The target was 5-oxoprolinase from Sphingobacterium, possibly a single domain of it: MSTILHLSTHLQEQFNNYSIPELITFNNDIVESDGWGTTRSTFRNAILKALAKKGIDLSPIISKEDGFSSIQIVKVRLENNALVPLRVLSNA

The starting design was an 88-residue minibinder: QSPEEIFKEFIKRVENDPEEFEKDLLEEIEKKKGKYSPEEVELLKELVKLLIDAAKNGASLRIFYPVFFGPNSNELIELIAEVIKENQ

Predicted complex (target, then binder):
Amino acid sequence: MSTILHLSTHLQEQFNNYSIPELITFNNDIVESDGWGTTRSTFRNAILKALAKKGIDLSPIISKEDGFSSIQIVKVRLENNALVPLRVLSNA
Amino acid sequence: QSPEEIFKEFIKRVENDPEEFEKDLLEEIEKKKGKYSPEEVELLKELVKLLIDAAKNGASLRIFYPVFFGPNSNELIELIAEVIKENQ
């Protein structure tokens, strides 16, 4: 449990040192990989927090279902300072 | 020896024999545990286990570059480099 807290901090500090395009690339690599087990969300949360700290709007990839908020597991692109999904509705 | 060159050898070792490379990394961490805090030792072991698990499940390993070889990772880079050198 405490190791997980330290890991999240370490990951976030490493990802904070990368540019917005690099962080988007990192997100998209993680989403495409099936081999992560439960660690995918740990790495991805750190990447998304780094993007949010840089002022990027994450709301387009946040789903609300009956009072629950969750982050969609999707590839993204940057549009108007926000992360938008690279699925059918946003990528023609 | 640049971090990018060390990373390329790192990937070769992971792909060639992930279990042996995991063993070598964990042994080096234990050897150096007096140099690190207990929290740092646990972090290093968790990172190694995540790497090897990802490799065995066919995950892309490129994301581990910013984790192991990014800024503020000099101790991780040194540890990995020593394991790679000892087996060359």

The site on the target combined hydrophobic helical residues (L7, L11, F15, F26, I30 and F43) with the loop residues Y18 and W36 and polar side chains such as H10, Q14, D29 and T39. In the starting design, binder helix 3 lay against target L7, H10, T39 and F43, while helix 4 reached L11, F15, Y18, F26, I30, W36 and F43. Binder S73, in helix 5, formed a hydrogen bond to target Q14.

Nothing was measured in a lab, so every structure and outcome here was a computed prediction. Each mutant was built on and compared with the baseline, the best design up to that point, and all mutations were in the binder.

## Mutant 1: D53E, V67S, S73G

With D53E, V67S and S73G, predicted affinity for the target decreased. In the baseline, D53 had only grazed target W36, V67 had packed against target L11 and F43, and S73 had hydrogen-bonded to target Q14. The mutant could not be placed reliably on the target, so its contacts were unknown. Glycine has no side chain to make the bond to Q14, which may have mattered, but the three mutations could not be separated.

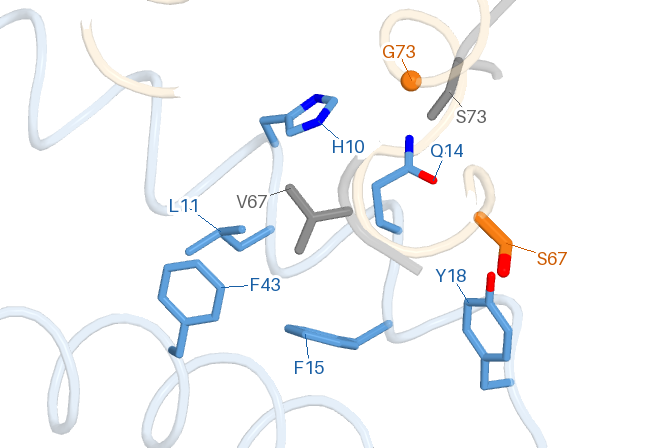
V67S and S73G laid onto the baseline pose near target L11, Q14 and F43, with old side chains in gray, new ones in orange and target residues in blue. In every panel, a dashed line is a polar contact in that particular model; the text counts only contacts that most of the models share.

## Mutant 2: E46L, A54V, A59I

The E46L, A54V and A59I mutations compromised predicted affinity. E46 had made marginal contact with target T3 and L7, A54 had brushed target G35, and A59 had rested on target W36. Again no trustworthy pose emerged. All three replacements were branched and hydrophobic, and the two that replaced alanines may have needed more room than the target's W36 loop allowed.

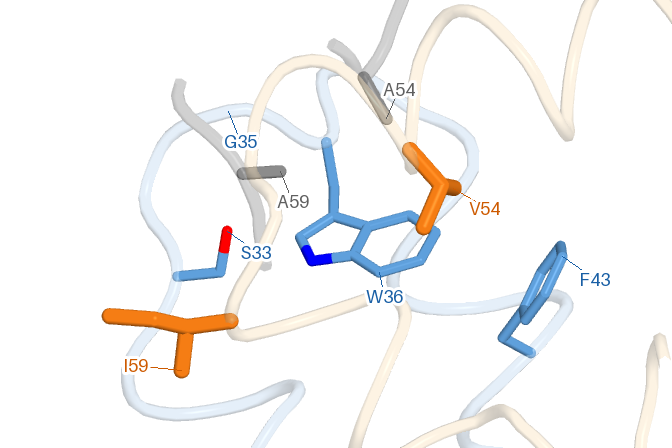
A59I and A54V laid onto the baseline pose beside target S33, G35, W36 and F43.

## Mutant 3: A54L, S60G, P71L

Introducing A54L, S60G and P71L lowered the computed affinity. A54 and S60 had sat at the fringe of the target's S33 to W36 stretch, and P71 had packed against target N17 and Y18. The binding mode became too uncertain to read. Crowding at position 54 was one possible cause, and added flexibility in two binder loops, from gaining a glycine and losing a proline, was another.

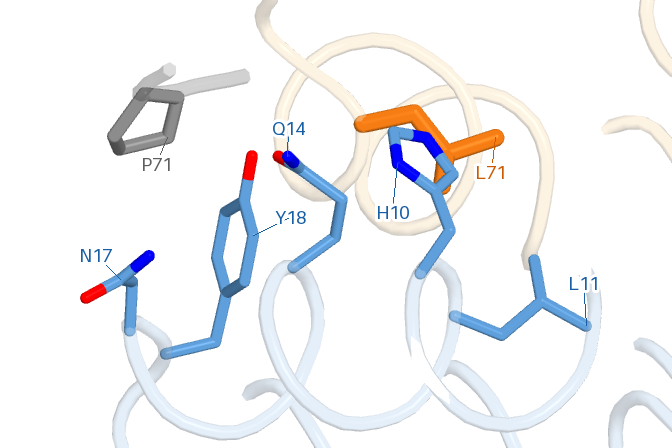
P71L laid onto the baseline pose near target Q14, N17 and Y18.

## Mutant 4: F64L, V67S, N72K

Carrying F64L, V67S and N72K, the binder was predicted to bind more readily, and this mutant became the baseline. F64 had packed against target W36 and F43, and V67 against L11 and F43, whereas the smaller L64 and S67 each kept only F43. K72 settled on target N17, which N72 had scarcely reached. Binder A54 gained contact with F43, while binder L43, N57 and I63 lost contact with target H10, G35 and F43, respectively.

Trimming helix 4 may have let the binder seat differently around target F43, though no one mutation could be credited. V67S had also been in mutant 1, so its presence alone did not decide the outcome.

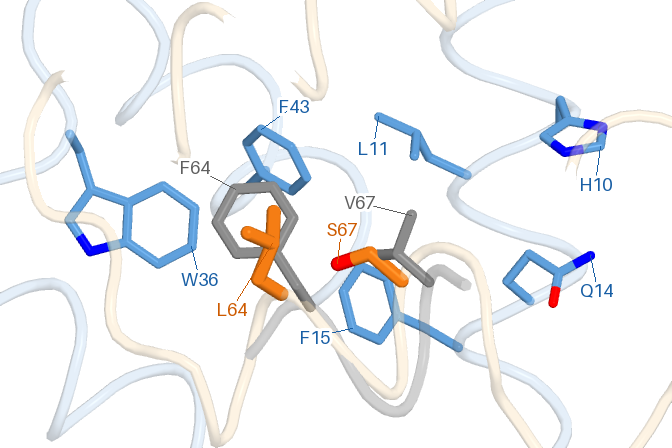
V67S and F64L with target L11, W36 and F43.

## Mutant 5: E39P, A54E, K72R

For the E39P, A54E and K72R variant, the predicted strength of binding shrank sharply. E39 had been peripheral, near target T3, and K72 had touched target N17, but A54 was by now tucked against target W36, T39 and F43. The mutant gave no dependable pose. A glutamate would plausibly fit badly in that largely nonpolar space, and a proline could also have disturbed helix 3.

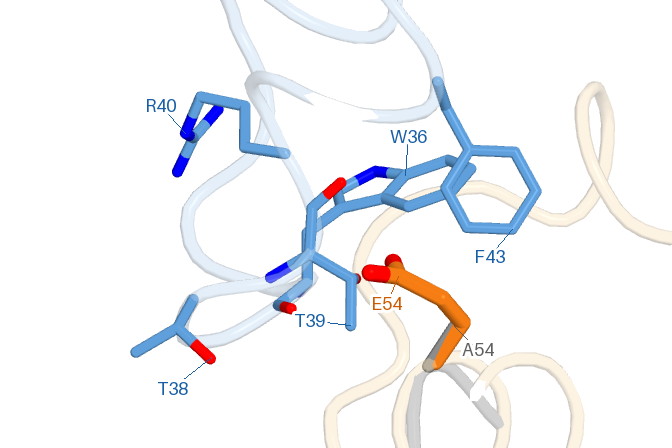
A54E laid onto the baseline pose among target W36, T39 and F43.

## Mutant 6: I63V

With I63V alone, predicted affinity increased greatly, and the mutation was carried forward. I63 had packed against target F15, F26, D29, I30 and W36, and V63 kept all of these except F15. Nearby, binder S60 gained a hydrogen bond to target D29, and the backbone of binder P66 gained one to target Y18. Valine retains the branched, hydrophobic character of isoleucine with one carbon fewer, which probably let helix 4 settle more comfortably into this aromatic patch.

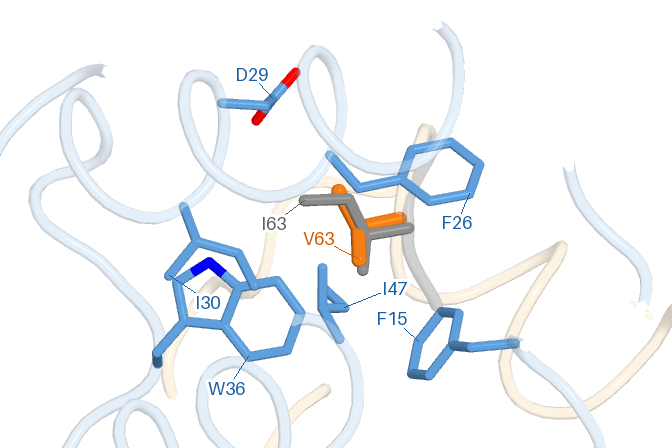
I63V among target F15, F26, D29, I30 and W36.

## Mutant 7: D17A, A59G, P66A

The D17A, A59G and P66A mutations boosted predicted affinity, and all three joined the baseline. Position 17 had no steady contact with the target before or after. G59 only skimmed target W36, on which A59 had packed. A66 kept the proline's packing on target Y18 and F26 and its backbone hydrogen bond to Y18, and added F15.

Binder R62, V63 and L64 also gained contact with target F26, F15 and W36, respectively, while S60 and V63 lost their contacts with target D29. Smaller residues at 59 and 66 may have brought helix 4 closer to the aromatic rings, but their separate contributions were unknown.

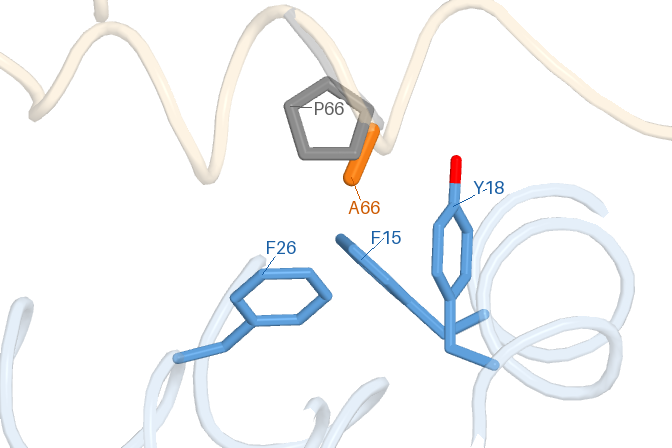
P66A beside target F15, Y18 and F26.

## Mutant 8: L64V

Introducing L64V lowered the predicted affinity steeply. L64 had packed against both target W36 and F43, whereas V64 barely reached W36. Binder N57 lost its backbone-to-backbone hydrogen bond with W36, and L50 and A54 lost target T42 and T39, respectively. New contacts from binder S60 to target D29 and from P71 to N17 did not compensate. Valine was apparently too short to span the two rings, so trimming helix 4 had a limit.

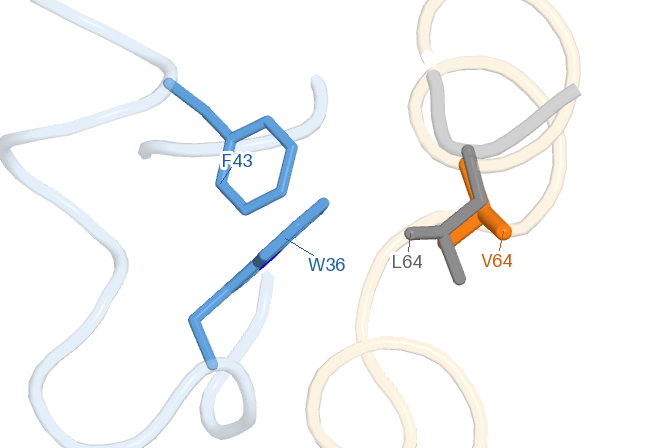
L64V with target W36 and F43.

## Mutant 9: N74E

Carrying N74E, the binder was predicted to bind about as before, and the baseline was kept. Neither residue at this helix 5 position made steady contact with the target, which was consistent with the added charge mattering little. Binder P71 picked up packing on target N17 and a backbone hydrogen bond to Q14, with no evident benefit.

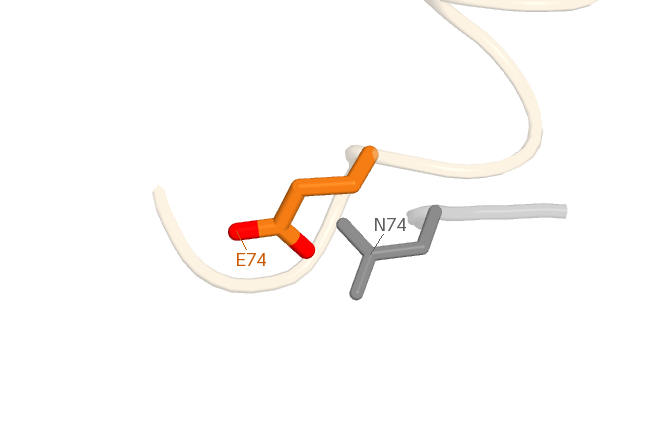
N74E, with no target residue close enough to be drawn.

## Mutant 10: Q1P, E40M, E75P

For the Q1P, E40M and E75P variant, the computed strength of binding fell. None of these positions held a steady target contact in either design. Even so, binder S73 lost its hydrogen bond to target Q14 and V63 lost target F15, while P71 gained target Y18. A proline at 75 might have shifted the start of helix 5, where S73 sat, but that mutation was not tested alone.

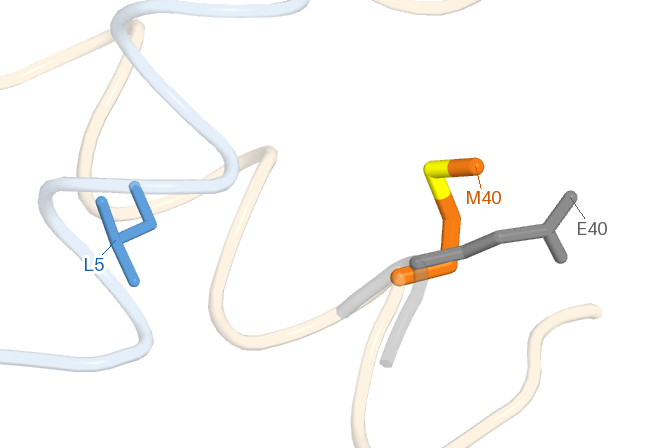
E40M near target L5.

## Mutant 11: L47Q

With L47Q, predicted affinity dropped heavily. L47 had packed against target L7 and H10, and Q47 gave up both for a hydrogen bond to the backbone of target L5. Binder L43 lost L7 and H10 as well, and joined binder Y36 and E40 in touching target I4. Farther along, A54 lost target T39. The polar amide seemed to have undone a leucine-rich contact that the new interactions near the target's N-terminus could not replace.

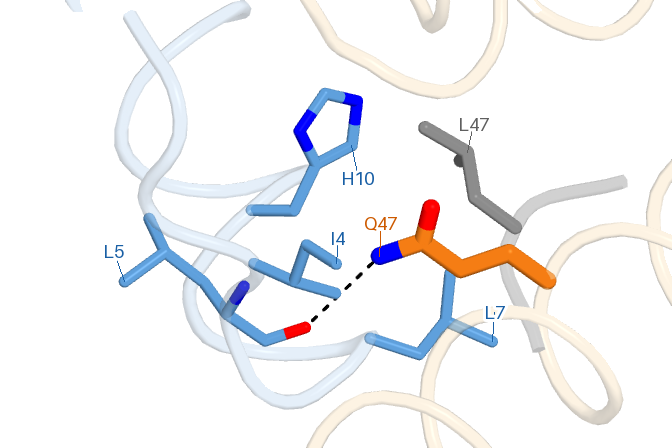
L47Q near target I4, L5, L7 and H10.

## Mutant 12: F10W, N16E, I84V

The F10W, N16E and I84V mutations severely compromised predicted affinity. All lay in helix 1 or helix 5, without steady target contact before or after. Binder V63 lost target F15, and the backbone of G58 gained a hydrogen bond to target S33, which hardly explained so large an effect. Altered packing within the binder was a possible cause.

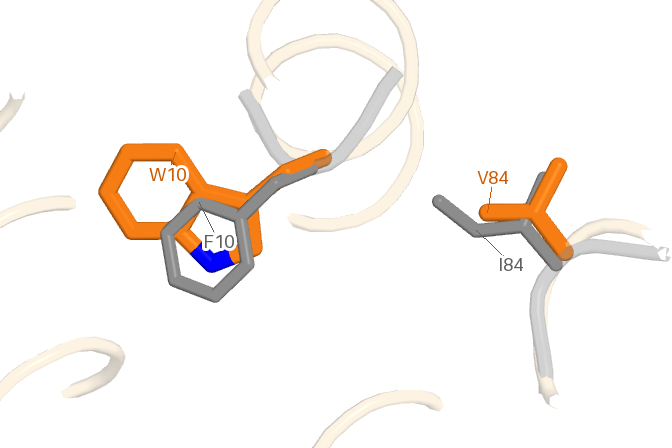
F10W and I84V, with no target residue close enough to be drawn.

## Mutant 13: S67I

Introducing S67I greatly lowered the expected affinity. S67 had packed on target F43 and made a backbone hydrogen bond to target Q14. I67 kept both and added packing on L11, Q14 and F15, while binder K72 gained a salt bridge with target E13 and P71 touched N17. The extra contacts therefore did not explain the result. A bulky, branched side chain here may have wedged the two surfaces out of their preferred fit.

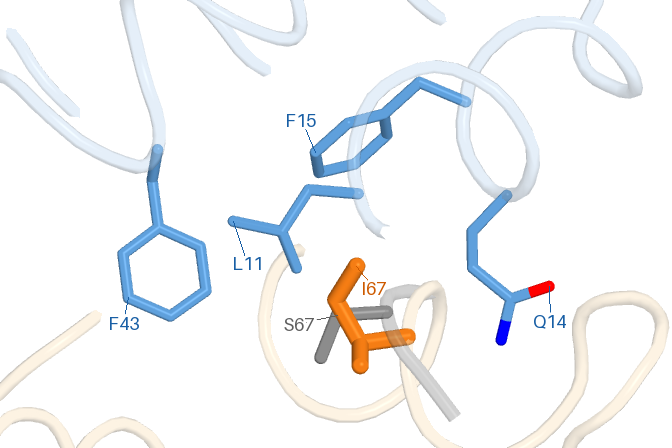
S67I among target L11, Q14, F15 and F43.

## Mutant 14: L51R

Carrying L51R, the binder was predicted to bind far less readily. L51 had packed against target F43, whereas R51 lost that contact and only brushed target L11. Binder S67 gained target F15 and G70 gained a backbone hydrogen bond to Q14, to no avail. A long, charged side chain was probably ill suited to this hydrophobic part of the interface.

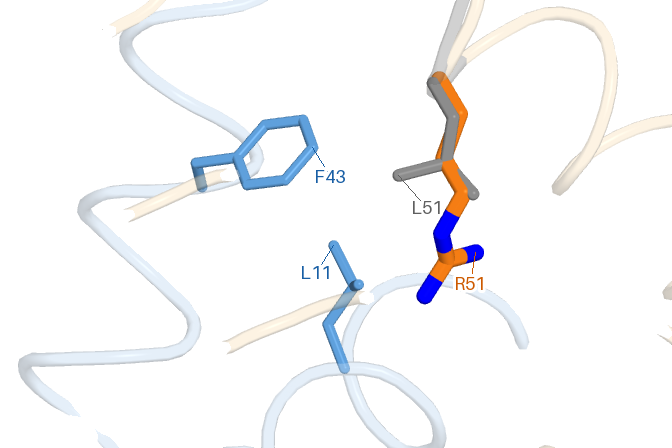
L51R beside target L11 and F43.

## Mutant 15: L43F, G59A, V63L

For the L43F, G59A and V63L variant, the predicted strength of binding shrank markedly. The phenylalanine at binder position 43 kept target L5, L7 and H10 and added H6. A59 packed on target W36, while L63 kept F15, F26 and I30 but exchanged W36 for target F43.

Binder N57 lost its backbone hydrogen bond with W36 and its packing on G37, and A54 lost target T39, although new polar contacts included a salt bridge from binder R62 to target E22. Added bulk at 59 or 63 may have displaced the W36 loop, but none of these mutations was isolated.

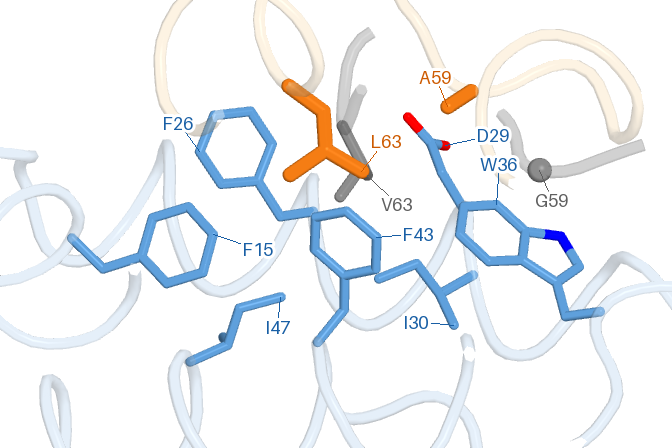
V63L and G59A near target F15, F26, I30, W36 and F43.

## Mutant 16: G59V

With G59V, predicted affinity decreased sharply. G59 had lain lightly against target W36, whereas V59 made only glancing contact with target I30 and R40. Binder A54 lost W36, and L50 lost target T39 and T42, despite new hydrogen bonds from D53 to T39 and from the N57 backbone to R40. This binder loop probably had too little room for a branched side chain, a reading that also fitted A59I in mutant 2.

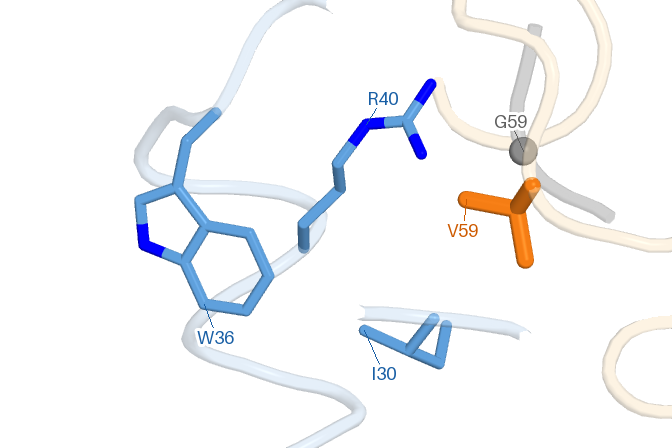
G59V near target I30, W36 and R40.

## Mutant 17: D53G, A66L, S67A

The D53G, A66L and S67A mutations badly compromised predicted affinity. G53 lost the aspartate's packing on target T39. L66 kept its contacts with target Y18 and F26 but lost F15. A67 touched F15 instead of target F43 and lacked the serine's backbone hydrogen bond to Q14. Leucine may have pushed helix 4 out of register, and glycine may have loosened helix 3, but the effects could not be told apart.

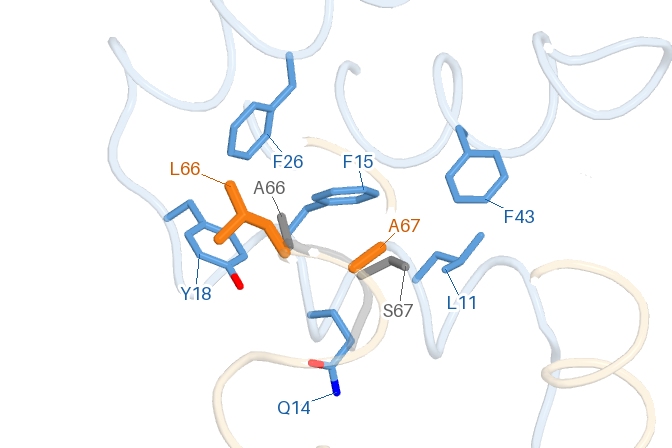
A66L and S67A near target Q14, F15, Y18, F26 and F43.

## What the target favored

The best design overall was mutant 7, which carried D17A, A59G, I63V, F64L, P66A, V67S and N72K: QSPEEIFKEFIKRVENAPEEFEKDLLEEIEKKKGKYSPEEVELLKELVKLLIDAAKNGGSLRVLYASFFGPKSNELIELIAEVIKENQ

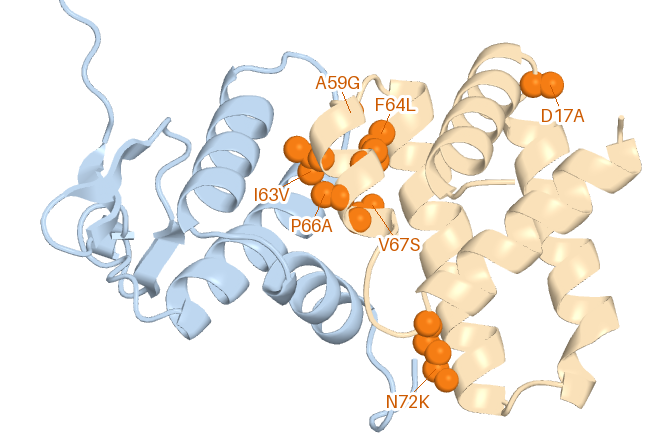
The whole final complex, with the target in pale blue, the binder in pale orange and side chains that differ from the start as orange spheres.

This design had a confidently modelled interface and was predicted to bind far better than the start. Along helix 3, the predictions favored leucines, with L43 and L47 on target L7 and H10, L50 spanning L7, L11, T39, T42 and F43, and L51 on F43. A54 fitted against target W36, T39 and F43, and every mutant that enlarged it fared worse, though always alongside other mutations.

Along helix 4, the predictions favored closely matched size. Valine suited position 63, among target F15, F26, I30 and W36, while position 64 needed the reach of leucine to touch both W36 and F43. The best design had small residues at 59, 66 and 67, with single mutations supporting glycine over valine at 59 and serine over isoleucine at 67. Around this core lay backbone hydrogen bonds from binder N57, A66 and S67 to target W36, Y18 and Q14, respectively, along with the bond from S73 to Q14 and a salt bridge from R62 to target D29.

The predictions argued against polar or charged residues at 47 and 51, branched bulk at 59 and 67, and shortening L64. They also called for caution with the binder's helices away from the interface, and gave no reason to value extra contacts that came with a poorer fit.